The nanobody covered a patch of mixed character on a DUF371 domain-containing protein from Natrialbaceae. The patch brought together a short helical stretch, the edge of a strand and several loops, with acidic side chains and exposed backbone beside small nonpolar surfaces.

Target sequence: MDEVIRARGHENVTAEHASTFEVTTDDYLTPAGDCILAIEADRAPADFDPDFVDACRDADATITVEIEAGGHSDSVTGRGDPDLEFTNERSAVGRTSDYIDDRTILNGAAFAAEGFDRDLVAALADGAEATVTISVDAE

Starting nanobody: QVQLQESGGGLVQPGGSLRLSCAASGSTSSILIMGWYRQAPGKQRELVAAILSDGRATYADSVKGRFTISRDNAKNTVYLQMNSLKPEDTAVYYCTAVDKALNVKYWGQGTQVTVSS

Predicted structure:
Amino acid sequence: MDEVIRARGHENVTAEHASTFEVTTDDYLTPAGDCILAIEADRAPADFDPDFVDACRDADATITVEIEAGGHSDSVTGRGDPDLEFTNERSAVGRTSDYIDDRTILNGAAFAAEGFDRDLVAALADGAEATVTISVDAE
Amino acid sequence: QVQLQESGGGLVQPGGSLRLSCAASGSTSSILIMGWYRQAPGKQRELVAAILSDGRATYADSVKGRFTISRDNAKNTVYLQMNSLKPEDTAVYYCTAVDKALNVKYWGQGTQVTVSS
Repeated sequence: MDEVIRARGHENVTAEHASTFEVTTDDYLTPAGDCILAIEADRAPADFDPDFVDACRDADATITVEIEAGGHSDSVTGRGDPDLEFTNERSAVGRTSDYIDDRTILNGAAFAAEGFDRDLVAALADGAEATVTISVDAE
Repeated sequence: QVQLQESGGGLVQPGGSLRLSCAASGSTSSILIMGWYRQAPGKQRELVAAILSDGRATYADSVKGRFTISRDNAKNTVYLQMNSLKPEDTAVYYCTAVDKALNVKYWGQGTQVTVSS
């Protein structure tokens, strides 16, 4: 099961944050936002299909986020959790920890923003259009 | 499987220095990130510093300018040079290694650092 977000990069994308990564509907990005990979997202977690959300609310679920921009792609995998909310209207956040708030779409990722491929990050920093695909495999 | 062996912890006076080491062994060919977390009594575990295989380093704000992370890729070993130590740096320090291909983070058993007069 997949959810797709269309977004774009921004000149201030650095992707240096060690514990989180984020895709946001905001139309701005400052240098302090070092977890943010893409802005102007056309959808947020609150917009996701209920069946997709239900599949993510499972501690055994595998959730993968793939980002493609400028002919480059990379992905990270984490886990679902029964407590995931999918109620935030602004931002989707992946985390290396088990902390959950209303932005959190996956937990337990092995890496966050800093681990994404640097050629992909450079394309995002050039303002490339981005496709974010969130997949859940509830086995 | 990756095993992490930490060393270099101990007792030190405020203003002193310590150097932590952590060697990774086992299936180490896909290790992208090595780093250090710490946990003080009654607190949550927090990131201290991380370093990627290409040399990029990230630091918690509380340690910037005082701690330096470095990495020897040939030895699969990460180091944390801790200078100007403060009592609030007292914690168990855990080594970590991230295998990107397997999407797995490995943890060491921890080494105690105590900063006290």

Residues are numbered sequentially along each chain, without an antibody numbering scheme. All structures and changes in binding described here came from computation, not experiment.

At the start, the binder's Ile33 (CDR1) and Leu52 (CDR2) lay against the target's helical Glu114, Leu32 against Gly115, and framework Leu47 against Ala18. In CDR3, Val98 rested on target Ala110, Lys100 formed a salt bridge with target Asp74, and Asn103 hydrogen-bonded to the backbone of target Thr77.

## Step 1: Position 58

T58S was predicted to strengthen binding and gave the new working design. In CDR2, Thr58 had only grazed the target's Glu16, Ala18 and Glu114. Serine, which keeps the hydroxyl but lacks the methyl, still brushed Ala18 and Glu114. These faint contacts did not explain the gain.

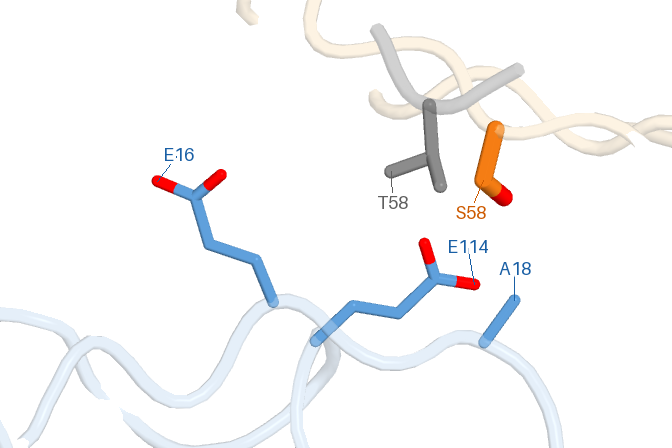
T58S beside target Glu16, Ala18 and Glu114, with the old side chain in gray, the new one in orange and target residues in blue. Dashes in these pictures mark polar contacts in a single prediction; only those that persist from model to model count as bonds in the text.

## Step 2: Position 56

R56E came out behind in the prediction and was dropped. Arg56, in CDR2, had hydrogen-bonded to the backbone of target Glu114 and leaned on target Arg118, despite their like charges. Glutamate lost these contacts and put a negative charge near target Glu16, a probable repulsion. A new contact between binder Lys105 and target Ala110 did not compensate.

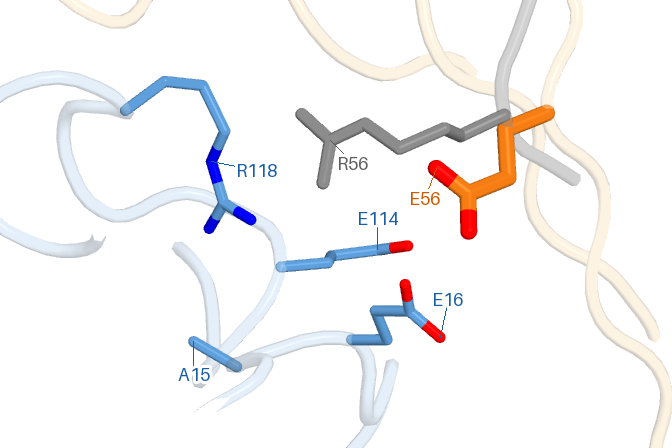
R56E with target Ala15, Glu16, Glu114 and Arg118.

## Step 3: Positions 33, 52 and 98

I33K+L52P+V98I made a far poorer predicted binder and was discarded. No reliable complex emerged. The original binder residues had supplied nonpolar contacts, Ile33 and Leu52 with target Glu114, and Val98 with target Ala110 and Phe111. Proline may have distorted CDR2, but no single edit could be blamed.

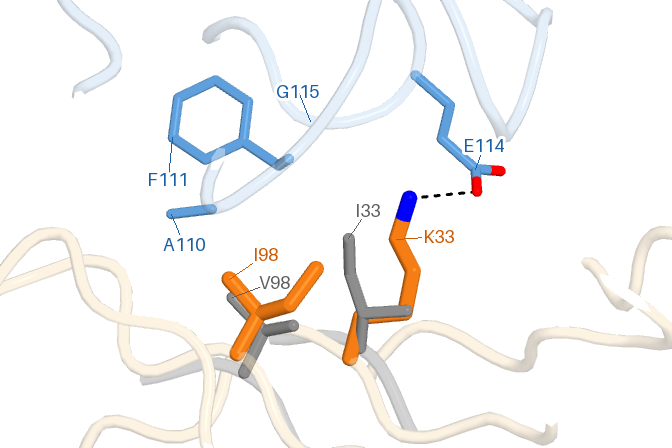
I33K and V98I with target Ala110, Phe111, Glu114 and Gly115.

## Step 4: Positions 32, 52 and 103

With L32V+L52N+N103G, predicted affinity fell sharply, so the working design stood. The binder's placement became uncertain. The edits shortened the leucine on target Gly115, put a polar group against target Glu114, and removed the asparagine that had touched target Val76 and bonded to the Thr77 backbone. Any of these could have mattered.

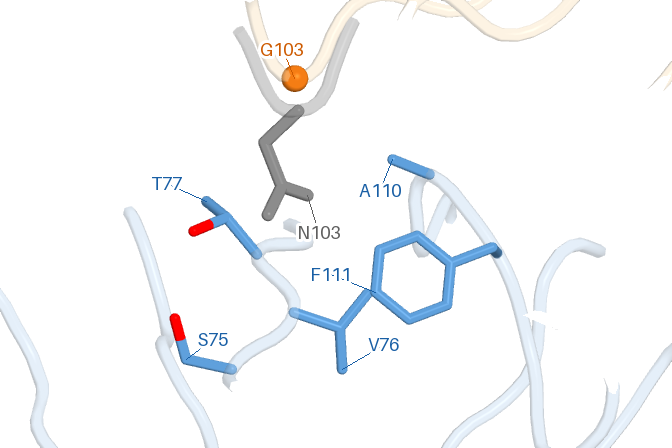
N103G with target Ser75, Val76, Thr77, Ala110 and Phe111.

## Step 5: Positions 50, 53 and 56

A50T+S53T+R56K was expected to help, and all three CDR2 edits joined the working design. Ala50 had hardly reached target Glu114, whereas Thr50 hydrogen-bonded to it and rested on target Ala18. Lys56 gave up arginine's bond to the Glu114 backbone, left the like-charged Arg118 and formed a salt bridge with target Glu16. Binder residue 53 made no lasting contact before or after, while Lys105 picked up target Ala110. The new polar pairings plausibly suited this acidic surface, though the credit belonged to the set.

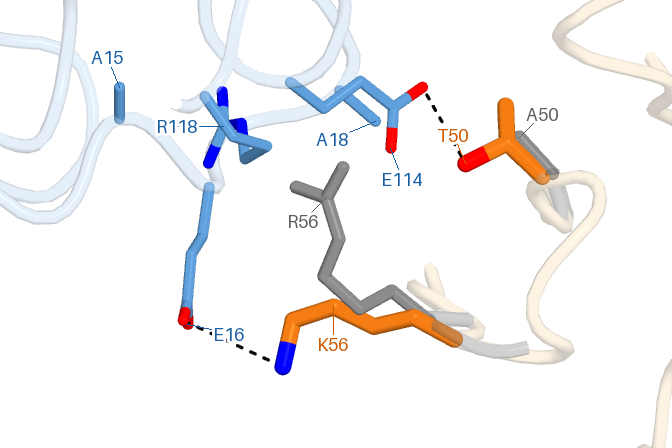
R56K and A50T with target Ala15, Glu16, Ala18, Glu114 and Arg118.

## Step 6: Position 52

L52E was predicted to weaken binding greatly and was not kept. Leu52 had lain against target Glu114, whose side chain offers nonpolar carbons as well as a charged tip. Glutamate replaced that fit with two neighboring negative charges, which probably repelled each other.

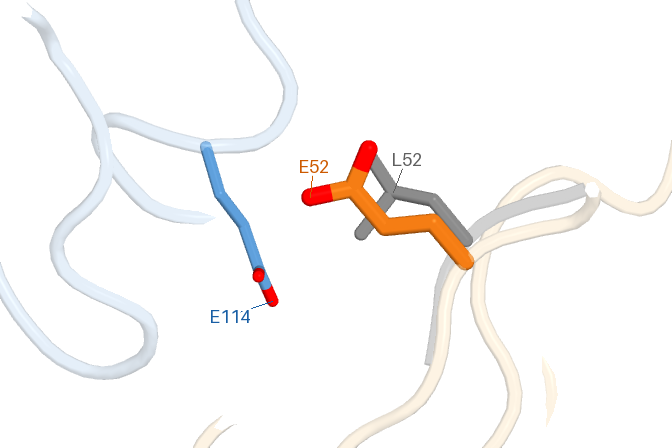
L52E next to target Glu114.

## Step 7: Positions 33, 104 and 105

I33H+V104M+K105W came out far behind in the prediction and was set aside. Ile33 had sat on target Glu114, while in CDR3 Lys105 had rested on target Ala110 and Val104 had skimmed it. The variant had no dependable binding geometry, so crowding by the larger side chains remained a guess.

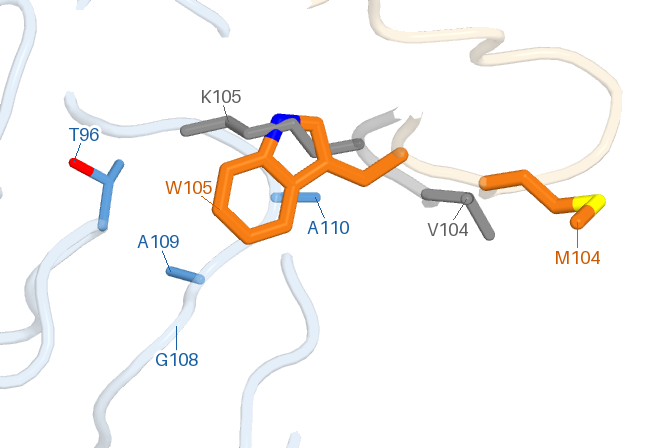
K105W and V104M, laid onto the earlier design's pose, with target Thr96, Gly108, Ala109 and Ala110.

## Step 8: Position 33

I33Y was expected to hurt badly and was rejected. This edit alone left the prediction without a trustworthy pose. Isoleucine had fitted against target Glu114, and tyrosine's long, rigid ring was probably too large for that space.

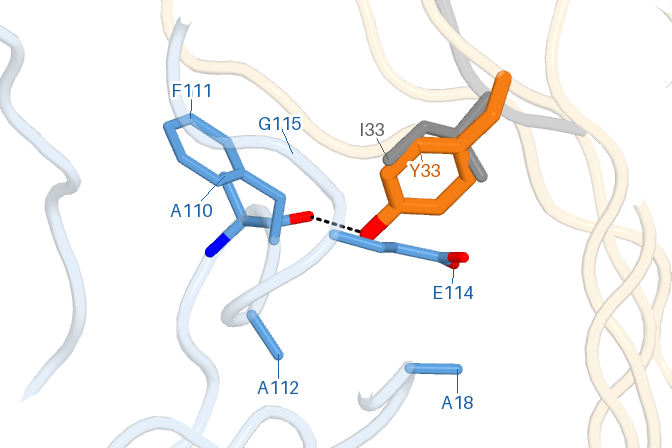
I33Y with target Ala18, Ala110, Phe111, Ala112, Glu114 and Gly115.

## Step 9: Position 56

Predicted affinity decreased with K56Y, so lysine stayed. Tyrosine still lay against target Glu16, but offered a neutral hydrogen bond in place of the salt bridge. Together with R56E, this suggested that a positive charge suited the position better than a neutral or negative one.

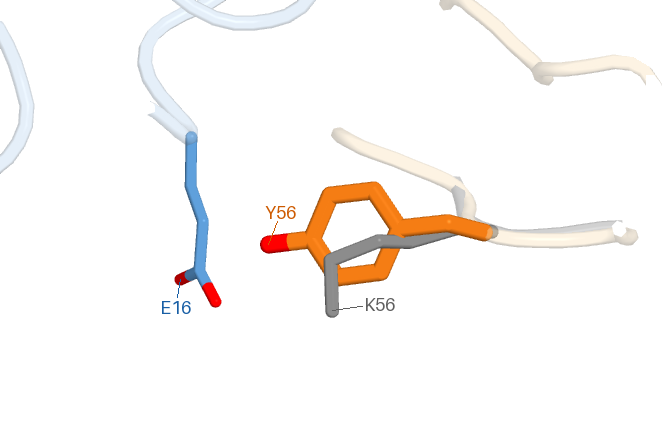
K56Y beside target Glu16.

## Step 10: Positions 50, 98 and 105

T50L+V98Y+K105M was a much poorer predicted binder and went no further. It could not be placed on the target with confidence. Leucine lacked the hydroxyl that had bonded to target Glu114, tyrosine added bulk where valine had met target Ala110 and Phe111, and methionine removed the charge beside Ala110. Their effects could not be separated.

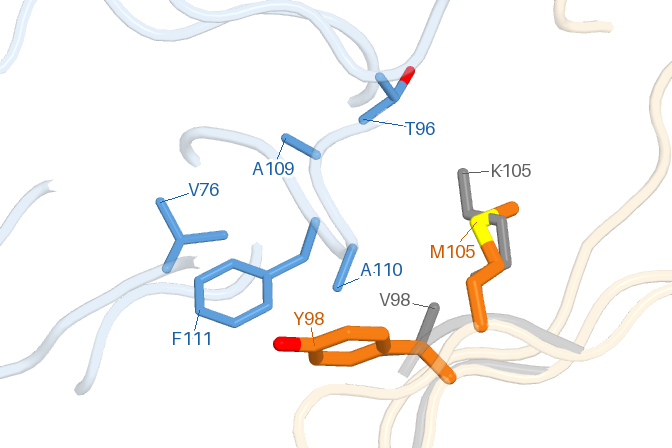
V98Y and K105M, laid onto the earlier design's pose, with target Val76, Thr96, Ala109, Ala110 and Phe111.

## Step 11: Positions 52, 98 and 100

L52K+V98Y+K100Q left predicted affinity about the same and was not adopted. The nanobody, however, sat differently. Residue 52, now lysine, left target Glu114 to touch Phe111 and bond to the Gly115 backbone, as binder Lys100 had done. Residue 98 moved from target Ala110 and Phe111 to Ala18, Ser19 and Thr96. Gln100 lost the salt bridge to target Asp74 and, like Tyr98, hydrogen-bonded to Thr96. The tie therefore said little about how these edits would fit the original pose.

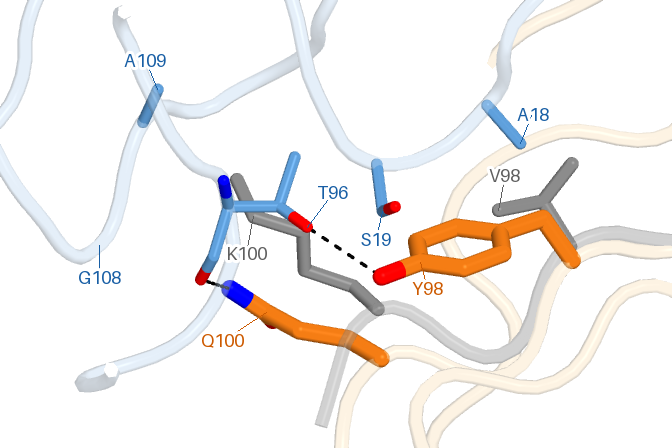
K100Q and V98Y, with the old binder laid onto the new pose, near target Ala18, Ser19, Thr96, Gly108 and Ala109.

## Step 12: Positions 52, 58 and 98

L52F+S58F+V98N was predicted to weaken binding severely and was abandoned. No convincing arrangement was found. Two aromatic rings replaced smaller side chains near target Glu114, and a polar amide replaced the valine on target Ala110 and Phe111. Crowding and poorer nonpolar contact were both plausible.

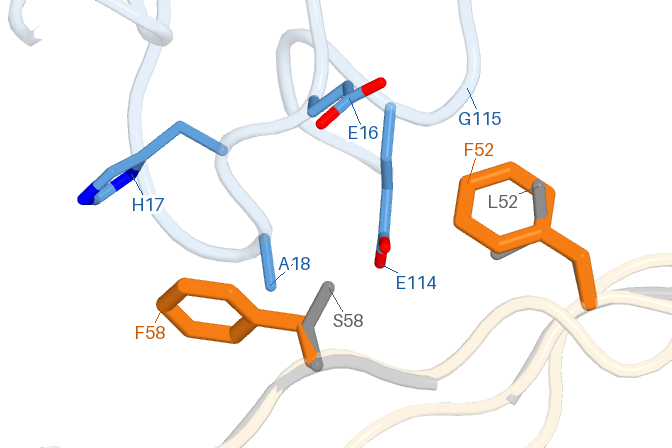
S58F and L52F, laid onto the earlier design's pose, with target Glu16, His17, Ala18, Glu114 and Gly115.

## Step 13: Position 52

L52F alone came out far behind in the prediction, and leucine was retained. Phenylalanine still touched target Glu114, but binder Leu32, Ile33 and Val98 lost their contacts with target Gly115, Glu114 and Phe111, respectively. Binder Lys56 drew near the like-charged target Arg118, and Lys105 gained a bond to the target's Ala109 backbone. The ring seemed to keep its own contact by displacing its neighbors.

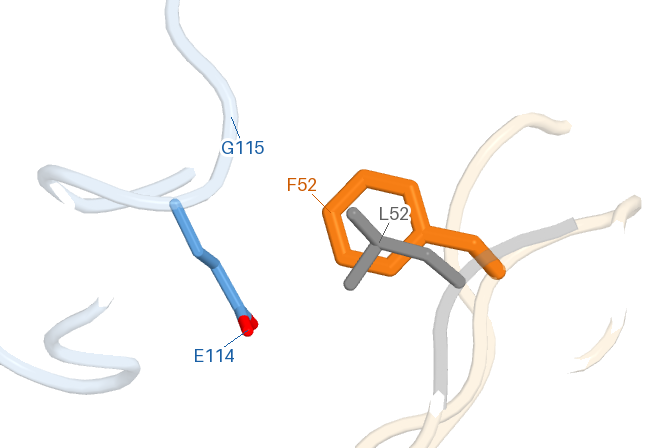
L52F with target Glu114 and Gly115.

## Step 14: Position 98

V98N was expected to hurt and was left out. Asparagine gained a hydrogen bond to the backbone of target Ala110 but lost valine's packing against Ala110 and Phe111. A polar group must shed water to enter an interface, and the new bond apparently did not repay that cost and the lost packing.

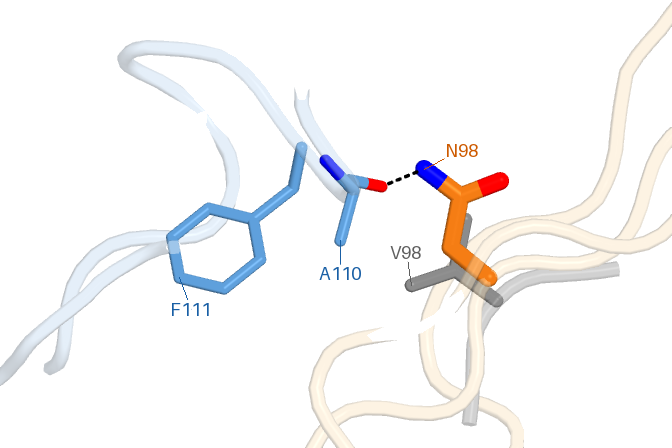
V98N with target Ala110 and Phe111.

## Step 15: Position 105

K105W lowered predicted affinity steeply and was not carried forward. Lysine had touched target Ala110, and tryptophan spread further, over Thr96, Gly108 and Ala109 as well. Meanwhile binder Val98 lost target Phe111. As with L52F, extra bulk appeared to disturb a better fit nearby.

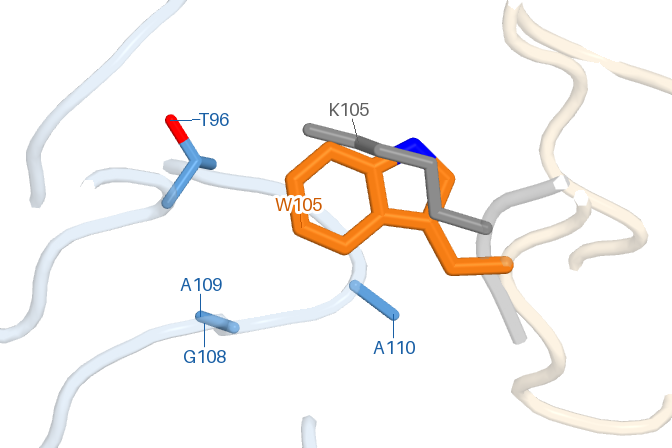
K105W with target Thr96, Gly108, Ala109 and Ala110.

## Step 16: Position 50

T50S made no clear difference to predicted binding, and threonine remained. Serine kept the hydrogen bond to target Glu114 but lost the contact with target Ala18. This suggested that the methyl was dispensable and the hydroxyl was the more useful part.

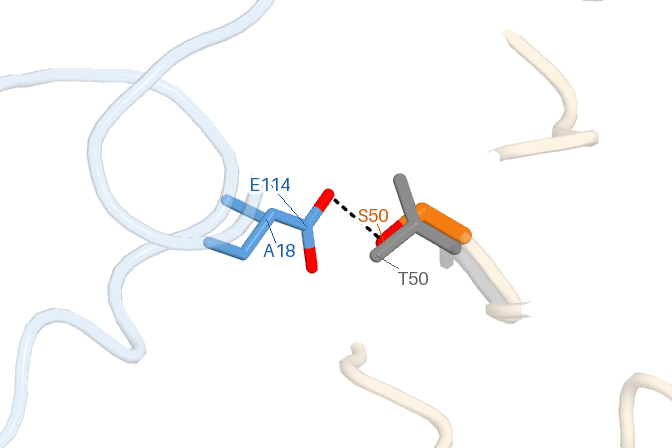
T50S with target Ala18 and Glu114.

## Step 17: Positions 33, 50 and 52

I33A+T50V+L52M gave a far poorer predicted binder and was not kept. Its pose was unresolved. All three positions had touched target Glu114: alanine shortened one side chain, valine removed a hydrogen-bonding hydroxyl, and methionine traded a branched shape for a flexible one. The loss could not be assigned among them.

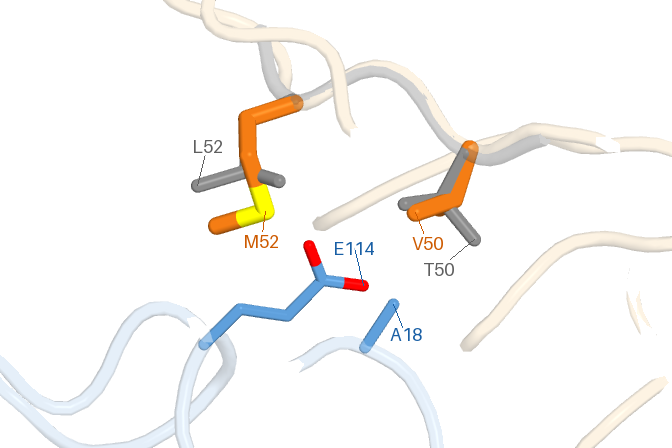
T50V and L52M, laid onto the earlier design's pose, with target Ala18 and Glu114.

## The resulting design

The best design came from step 5 and carried A50T+S53T+R56K+T58S, all in CDR2. It came out far ahead of the start in the prediction, with a confidently modelled interface. That interface also included hydrogen bonds from framework Tyr37 to target Thr96 and from binder Asn103 to the backbone of target Ser75.

Final nanobody: QVQLQESGGGLVQPGGSLRLSCAASGSTSSILIMGWYRQAPGKQRELVATILTDGKASYADSVKGRFTISRDNAKNTVYLQMNSLKPEDTAVYYCTAVDKALNVKYWGQGTQVTVSS

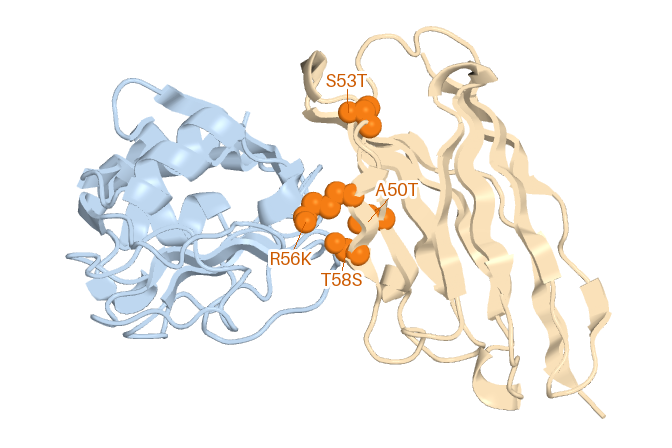
The whole final complex, with the target in pale blue, the binder in pale orange and side chains that differ from the start as orange spheres.

Around target Glu114, the predictions favored aliphatic side chains, isoleucine at binder position 33 and leucine at 52, with a small hydroxyl-bearing residue at 50. They favored lysine at 56, opposite target Glu16, a small serine at 58, and compact, nonpolar valine at 98 against target Ala110 and Phe111. Binder Leu32 on target Gly115, Lys100 paired with target Asp74, and Asn103 along the target's strand also carried the interface, though none was edited alone.

The predictions disfavored negative charge at binder positions 52 and 56, a polar amide at 98, and aromatic rings at 33, 52, 56 and 105. Overall, they favored modestly sized side chains that complemented the target's acidic groups and left the neighboring packing intact.